Student: The target is a MerR family DNA-binding transcriptional regulator from Pseudonocardiaceae, with this sequence: MTSTELMTVGELSRRTGVPIKTLRQYTDWGMVYTVGRSATNYRLFDTDALWCVHLIGQLRGLGLTVAEIRELAGAGAPVAPRLAELLRVSRARLDQRIAELRRTLRRIDEFEAAHHAELTGRDDACWAGDPRCAANG

The starting design is a 65-residue minibinder: MKKLKDLTEEEKEKAVKRTIEFLLLMAIVFPPFFKEQGGESPEEIRERAKRIFFKFYKQYKEENQ

Modelled complex:
């Protein structure tokens, strides 16, 4: 049996890991509801609102942007086909990022190969451009 | 997207219906994740989605006074 706990946006942020600015945007866009205000006039959220934030987080975890999620929640088109389309777009973005990361890995390999001696700490070996090693006369 | 107070009654009803369909679909496609959040069964997740719908609908009704 769950207890209903009320929380401020700060507490909601701490529990979800979502920045406060982002949570306020969710509320302003009608993606998350509030259940009232505290005696000091702070907006209050319940555990079901926390569930909504987690749902948004699930979609973000599949690579959807906040703008895409807002569009999905508010669009007049059927939800499932639109979600499928957004997932295809997210996949394309991820494929591009993977290619970029693979290029970076190759650059690390090339750097290590070019500087093997310097990275292993050999005596009297000087790095190209190391001023402490360049001063021999 | 228009503010709720600027919509006709028909537009408001369509928006509410859309929100329900969205939340119910999400509860169906993500039940394993929500089970980890509280050990909820699929039926409990659907009941949570219905509670959430009511809270959005209540807020919507209050904003349109």
């Amino acid at each position: 049996m769950t207890s209903t706990e009320l929380m401020t946006v700060g507490e909601l942020s701490r529990r979800t890991g979502v920045p406060i600015k982002t949570l306020r945007q969710y509320t302003d866009w009608g993606m998350v509801y509030t259940v009232g205000r505290s005696a000091t006039n702070y907006r209050l959220f319940d555990t079901d609102a926390l569930w909504c934030v987690h749902l948004i987080g699930q979609l973000r975890g599949l690579g959807l942007t906040v703008a895409e999620i807002r569009e999905l929640a508010g669009a007049g088109a059927p939800v499932a086909p639109r979600l499928a389309e957004l997932l295809r777009v997210s996949r394309a973005r991820l494929d591009q990022r993977i290619a970029e990361l693979r290029r970076t890995l190759r650059r690390i390999d090339e750097f290590e190969a070019a500087h093997h001696a310097e990275l292993t700490g050999r005596d009297d070996a000087c790095w190209a451009g190391d001023p402490r090693c360049a001063a021999n006369g | 997207m228009k503010k709720l107070k600027d919509l006709t009654e028909e537009e408001k009803e369509k928006a509410v219906k859309r929100t329900i369909e969205f939340l119910l679909l999400m509860a169906i496609v993500f039940p394993p994740f929500f089970k980890e959040q509280g050990g909820e069964s699929p039926e409990e997740i659907r009941e949570r989605a219905k509670r959430i719908f009511f809270k959005f609908y209540k807020q919507y009704k209050e904003e349109n006074q």

Where does it sit?

Tutor: On a largely hydrophobic target surface that includes Trp51, Leu55, Leu59, Leu72 and Val79, bordered by Tyr33 and the acidic Asp46 and Asp48. Every structure and binding effect here comes from a prediction model's assessment of the interface, not from measurement.

Student: What comes of mutating the binder's Leu25 to Val, Ala27 to Tyr and Gly39 to Met?

Tutor: Predicted affinity increases greatly, so this becomes the parent, the best design so far, on which further mutations are made. Met39, in a loop, reaches the target's Trp51, which glycine did not. In helix 1, Val25 keeps leucine's contacts with target Val79 and Ala80, Tyr27 has no steady partner, and Val29 newly meets target Leu83. Added hydrophobic burial is a plausible cause, though no mutation is isolated.

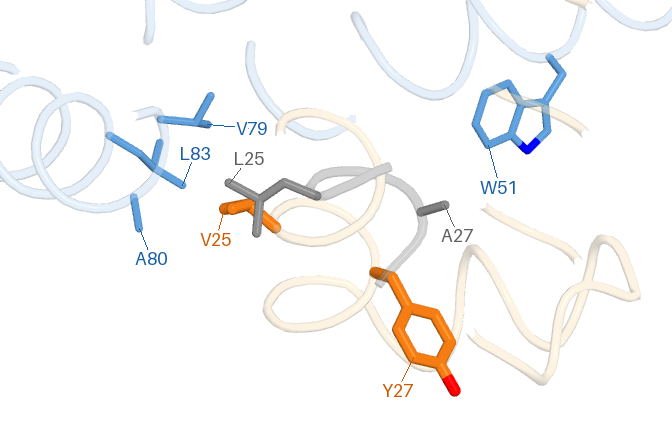
Leu25 to Val and Ala27 to Tyr, with target Trp51, Val79, Ala80 and Leu83; old side chains are gray, new ones orange and target residues blue. Only one of the repeated predictions is pictured each time, with dashes for its possible hydrogen bonds; some don't hold up in repeat predictions, and the text doesn't count them.

Student: How about Glu21 to His, Phe30 to Trp and Phe56 to Ala?

Tutor: That scores far below the parent, and the binder cannot be placed reliably. In the parent, Glu21 hydrogen-bonds to target Val79's backbone, the loop residue Phe30 lies against target Leu55, Gln58, Leu59 and Leu62, and Phe56 covers target Gly30 through Tyr33. Tryptophan may be too bulky, or alanine too small.

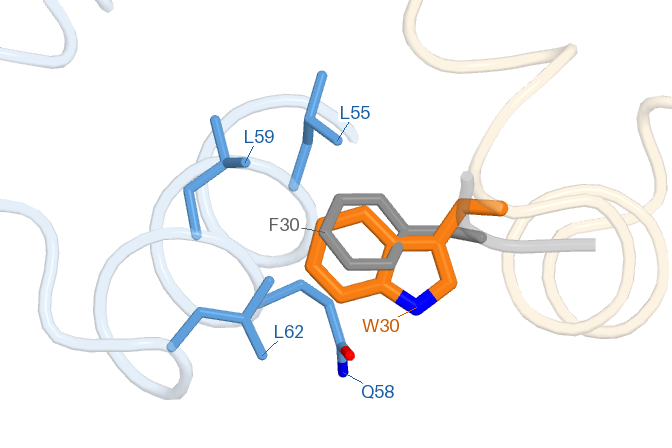
Phe30 to Trp beside target Leu55, Gln58, Leu59 and Leu62.

Student: And Arg51 to Asn, Phe56 to Tyr and Gln59 to Asn, all in helix 3?

Tutor: Predicted affinity is much lower. Arg51's salt bridge to target Asp48 disappears, and Tyr56 retains only Tyr33 of the target's loop. Asn59 still hydrogen-bonds to target Thr34 and adds Val35 and Gly36 as partners, apparently too little to offset the lost charge pairing and packing.

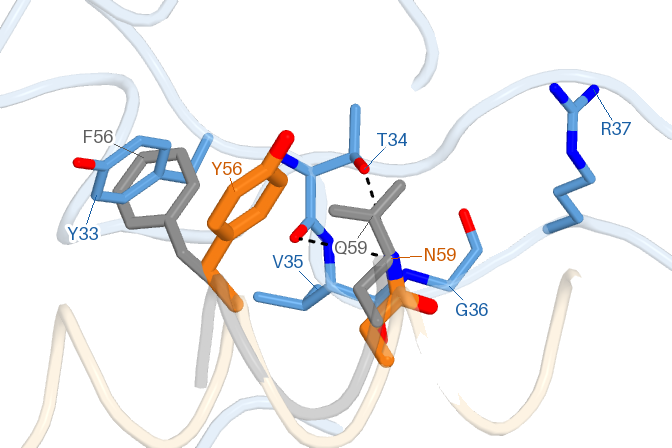
Gln59 to Asn and Phe56 to Tyr near target Tyr33 through Arg37, with the old binder overlaid on the new pose.

Student: What happens with Leu23 to Val, Val29 to Gly and Arg48 to Leu?

Tutor: Predicted affinity decreases sharply. The smaller residues at 23 and 29 lose the target's Trp51 and Leu83, respectively, and glycine may also loosen helix 1. In helix 3, Leu48 still touches target Trp51 but cannot replace arginine's salt bridge to Asp48.

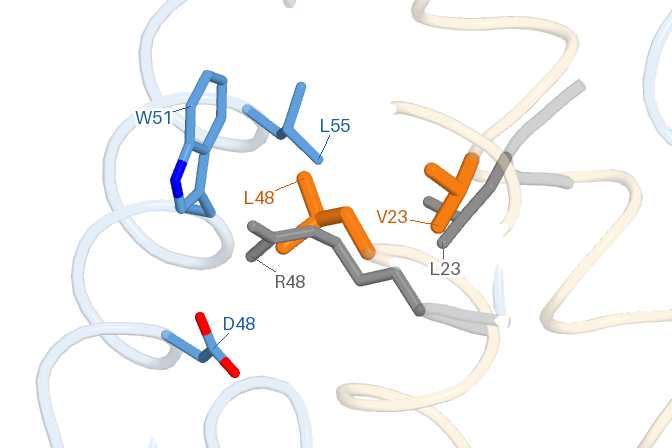
Arg48 to Leu and Leu23 to Val, with target Asp48, Trp51 and Leu55.

Student: The next step takes Arg18 to Leu, Phe34 to Val and Arg48 to Trp.

Tutor: It scores far below the parent, with no trustworthy complex to inspect. The parent's Arg18, in helix 1, hydrogen-bonds to the target backbone at Leu72, Gly74 and Ala77, which leucine's side chain cannot do. Tryptophan lacks Arg48's charge, and valine probably covers less of target Trp51 and Leu55 than Phe34 does from helix 2.

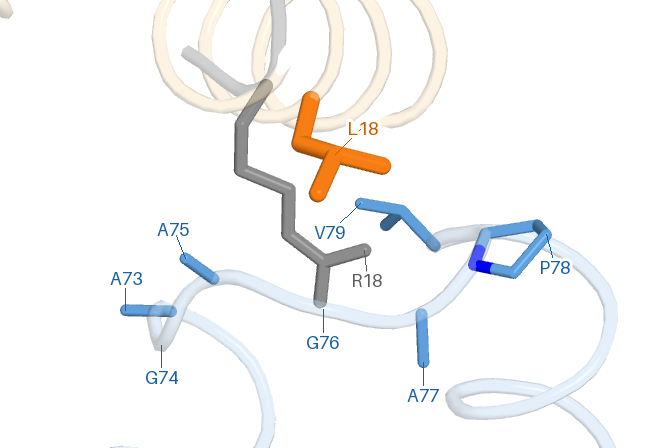
Arg18 to Leu beside target Ala73 through Val79.

Student: What about Phe22 to Met, Arg48 to His and Gln59 to Arg?

Tutor: Predicted affinity is far lower. Met22, in helix 1, keeps phenylalanine's contacts with target Leu72, Ala73 and Val79. However, His48 gives up the salt bridge to target Asp48, and Arg59 rests against target Thr34 and Val35 without glutamine's hydrogen bonds. Those polar losses may explain the drop.

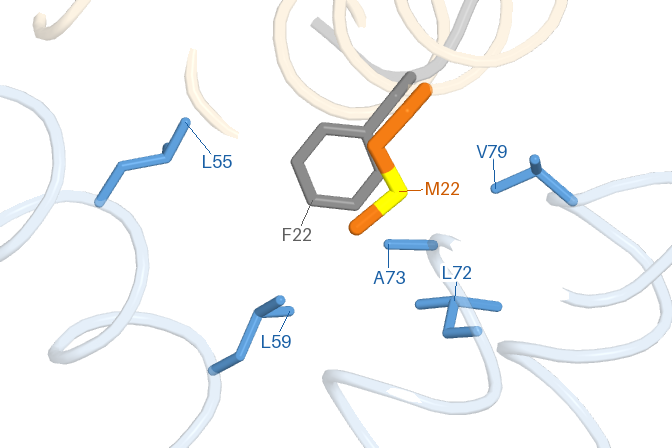
Phe22 to Met among target Leu55, Leu59, Leu72, Ala73 and Val79.

Student: And Glu21 to Met, Phe30 to Leu and Ile52 to Met?

Tutor: There is a large decrease in predicted affinity, and the binder's placement is uncertain. Methionine cannot match Glu21's hydrogen bond, and leucine may underfill Phe30's leucine-lined patch. A flexible Met52 might also sit less snugly than isoleucine against target Asp48, Trp51 and Cys52.

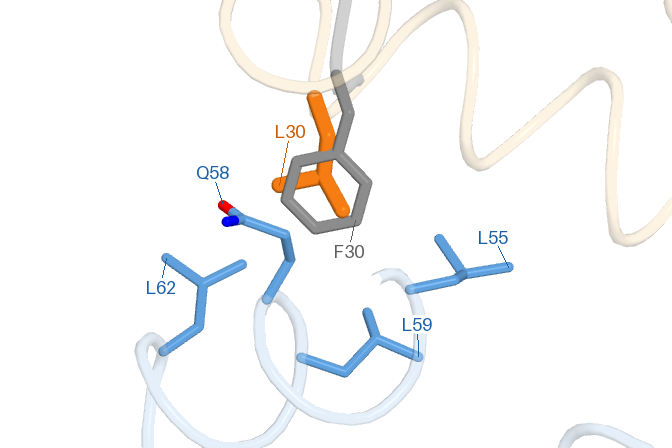
Phe30 to Leu facing target Leu55, Gln58, Leu59 and Leu62.

Student: How do Phe22 to Tyr, Phe33 to Met and Met39 to Gly fare?

Tutor: Together they score far below the parent. Returning to Gly39 removes a contact with target Trp51. Met33, in helix 2, keeps target Trp51, His54 and Leu55 but loses Gln58. Tyr22 gains target Leu55, though its hydroxyl may be costly in such nonpolar surroundings.

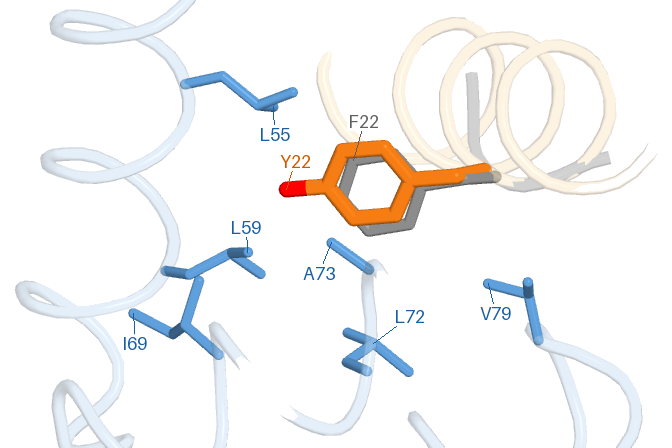
Phe22 to Tyr with target Leu55, Leu72, Ala73 and Val79.

Student: What follows from Arg18 to Asn, Val25 to Leu and Phe56 to Met?

Tutor: Predicted affinity decreases steeply. Asn18 only grazes the target's loop, seemingly too short for arginine's hydrogen bonds. Met56 holds just Met31 and Tyr33 on the target. Leu25 has the same partners as valine, although the binder's Val29 loses target Leu83.

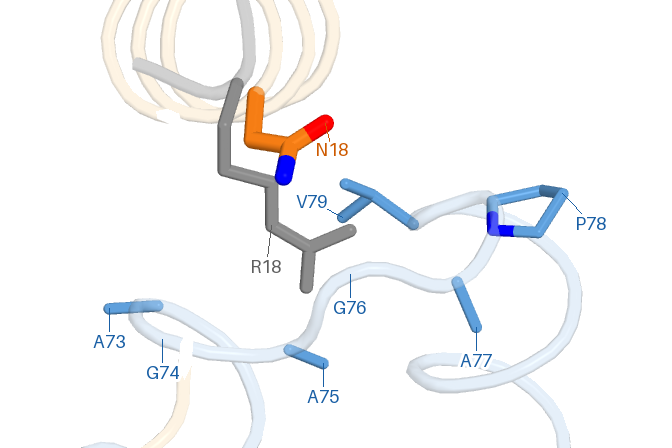
Arg18 to Asn near target Ala75, Gly76 and Val79.

Student: And Lys12 to Arg, Phe33 to Leu and Glu44 to Asp?

Tutor: Predicted affinity is higher, and all three carry forward in the new parent. Leu33 loses target Gln58 but stays against Trp51, His54 and Leu55, and its backbone now hydrogen-bonds to that tryptophan. Positions 12 and 44 have no lasting target contact before or after. The smaller leucine may let helix 2 settle more favorably, but the gain belongs to the set.

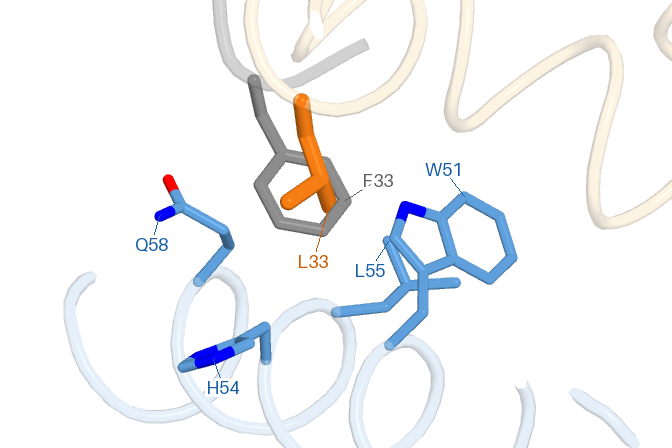
Phe33 to Leu beside target Trp51, His54, Leu55 and Gln58.

Student: From that parent, what do Met26 to Phe, Leu33 to Tyr and Lys55 to Phe do?

Tutor: The variant scores far below it and has no dependable pose. Rigid rings may crowd the area where Met26, in helix 1, meets target Leu55 and Leu59, next to the binder's Leu33. Phenylalanine also cannot form the salt bridges that Lys55 makes from helix 3 to target Asp46 and Asp48.

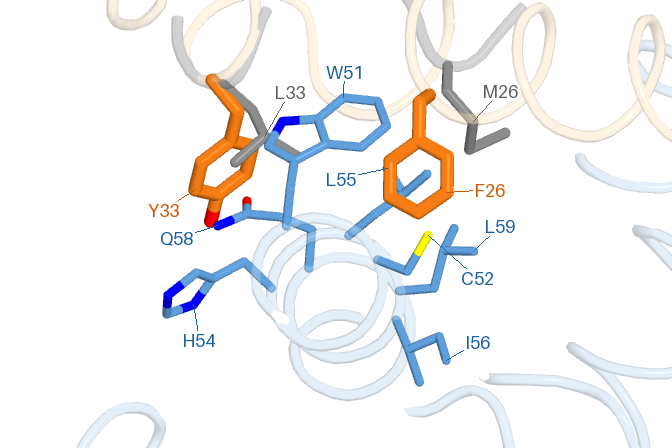
Leu33 to Tyr and Met26 to Phe, overlaid on the parent's pose, with target Trp51, His54, Leu55 and Leu59.

Student: What of Arg18 to Tyr, Glu21 to Trp and Arg51 to Asp?

Tutor: Predicted affinity is much lower. With the new arrangement unresolved, only the old contacts offer clues: aromatics replace both side chains that hydrogen-bond to the target loop near Val79, and Asp51 would put a negative charge near target Asp48, which arginine attracts.

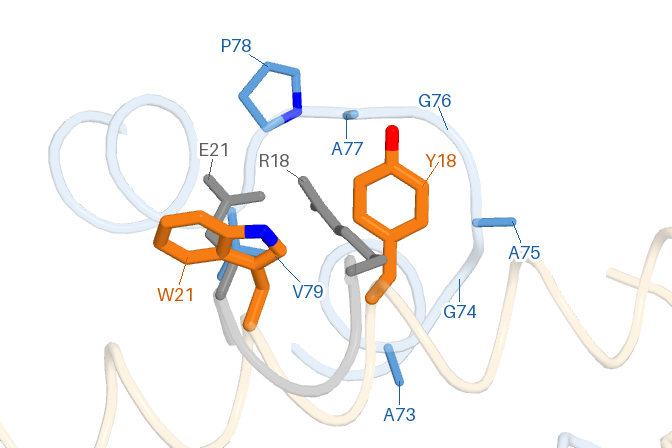
Arg18 to Tyr and Glu21 to Trp along target Ala73 through Val79.

Student: And Glu21 to Tyr, Leu33 to Arg and Arg48 to Tyr?

Tutor: This step greatly decreases predicted affinity and leaves the binding geometry in doubt. Arg33 would bring charge to leucine's largely nonpolar spot by target Trp51 and Leu55, while the tyrosines presumably forfeit Glu21's hydrogen bond and Arg48's salt bridge.

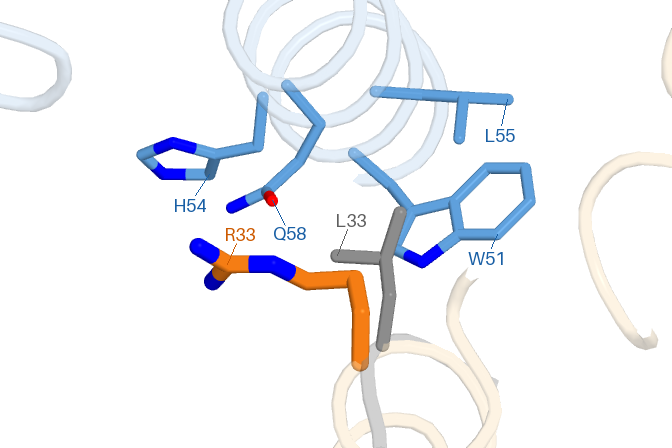
Leu33 to Arg with target Trp51, His54, Leu55 and Gln58.

Student: How about Glu21 to Leu, Phe30 to Asn and Phe56 to Thr?

Tutor: That scores far below the parent, without a convincing docked structure. Small polar residues replace two rings, one on the target's leucine patch and one on its Met31, Val32 and Tyr33, probably sacrificing hydrophobic burial. Leu21's side chain also cannot hydrogen-bond.

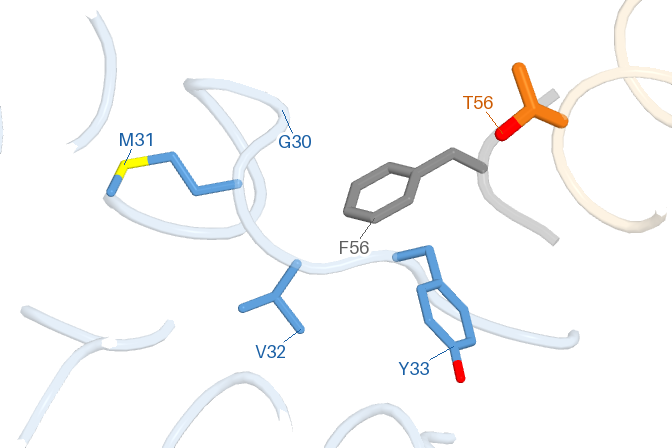
Phe56 to Thr, overlaid on the parent's pose, near target Gly30 through Tyr33.

Student: What happens with Leu33 to Phe, Phe34 to Tyr and Lys55 to Tyr?

Tutor: Predicted affinity is far lower, and the new contacts are too uncertain to read. Earlier parents accommodate Phe33, so suspicion falls more on removing Lys55's salt bridges or adding a hydroxyl where Phe34 meets target Trp51.

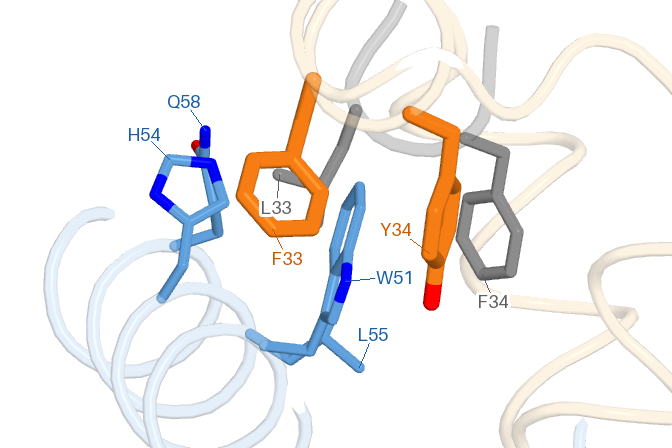
Leu33 to Phe and Phe34 to Tyr beside target Trp51, His54, Leu55 and Gln58.

Student: And Leu4 to Phe, Phe56 to Leu and Glu63 to Arg?

Tutor: Predicted affinity is about unchanged, so the parent stays. Leu56 keeps target Val32 and Tyr33 but loses Met31, and position 4 has no steady partner either way. Arg63, in helix 3, gains a hydrogen bond to target Thr27's backbone but approaches target Arg43, so attraction and repulsion may cancel.

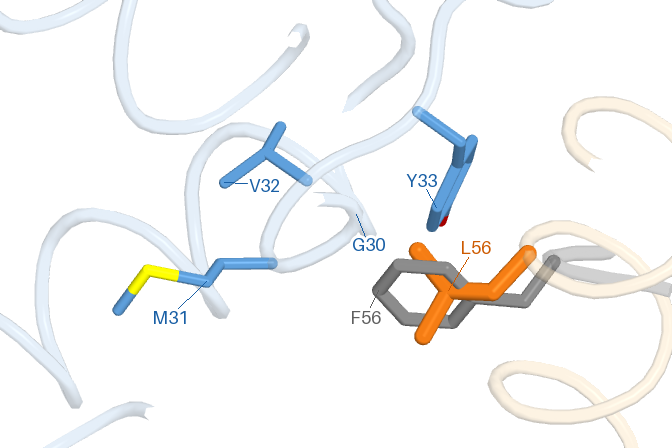
Phe56 to Leu with target Gly30 through Tyr33.

Student: What about Ile20 to Val, Leu23 to Phe and Phe56 to Leu?

Tutor: It scores roughly level with the parent, which is kept. Position 20 stays out of steady contact, Phe23 meets target Trp51 as leucine does, and Leu56 again holds target Val32 and Tyr33. Both steps containing Leu56 suggest that an aromatic ring is dispensable there.

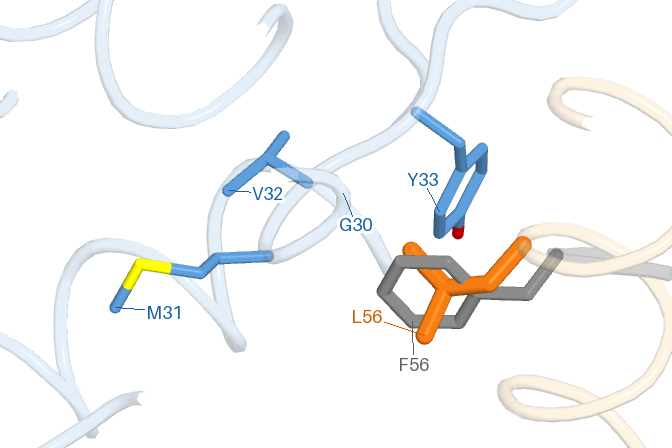
Phe56 to Leu near target Met31, Val32 and Tyr33.

Student: Which design is best overall?

Tutor: The one combining Leu25 to Val, Ala27 to Tyr and Gly39 to Met with Lys12 to Arg, Phe33 to Leu and Glu44 to Asp. Its predicted affinity is far higher than the start's, and its interface is confidently modelled. Its sequence is: MKKLKDLTEEEREKAVKRTIEFLLVMYIVFPPLFKEQGMESPEDIRERAKRIFFKFYKQYKEENQ

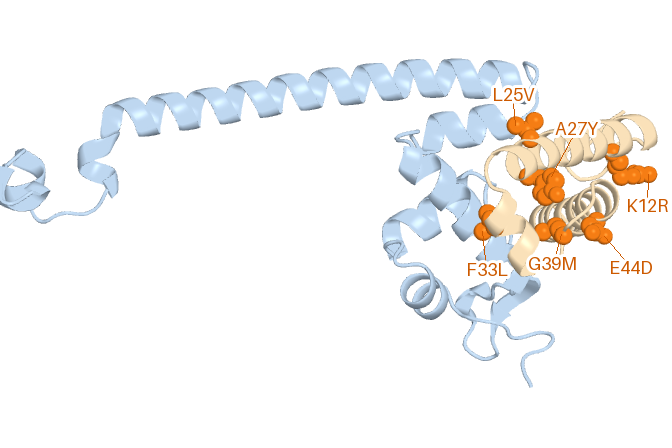
The whole final complex, with the target pale blue, the binder pale orange and side chains that differ from the start as orange spheres.

Student: So what does this target want from a binder?

Tutor: The predictions favor a hydrophobic center with polar anchors around it, although mutations come in threes, so each position's role is inferred. On the binder, Met26 and Phe30 cover the target's leucine patch, Phe22 and Val25 meet its Val79, and Val29 reaches its Leu83. The binder's Leu23, Leu33, Phe34, Met39 and Ile52 surround target Trp51. Position 56 suits phenylalanine or leucine against the target's Tyr33 loop.

At the edges, the predictions favor the binder's Arg18, Glu21 and Gln59 for hydrogen bonds to the target backbone, and positive residues at 48, 51 and 55 facing the target's aspartates. They disfavor combinations that remove these anchors, replace Phe30, shrink positions 29 or 39 to glycine, or put small or polar residues at 56.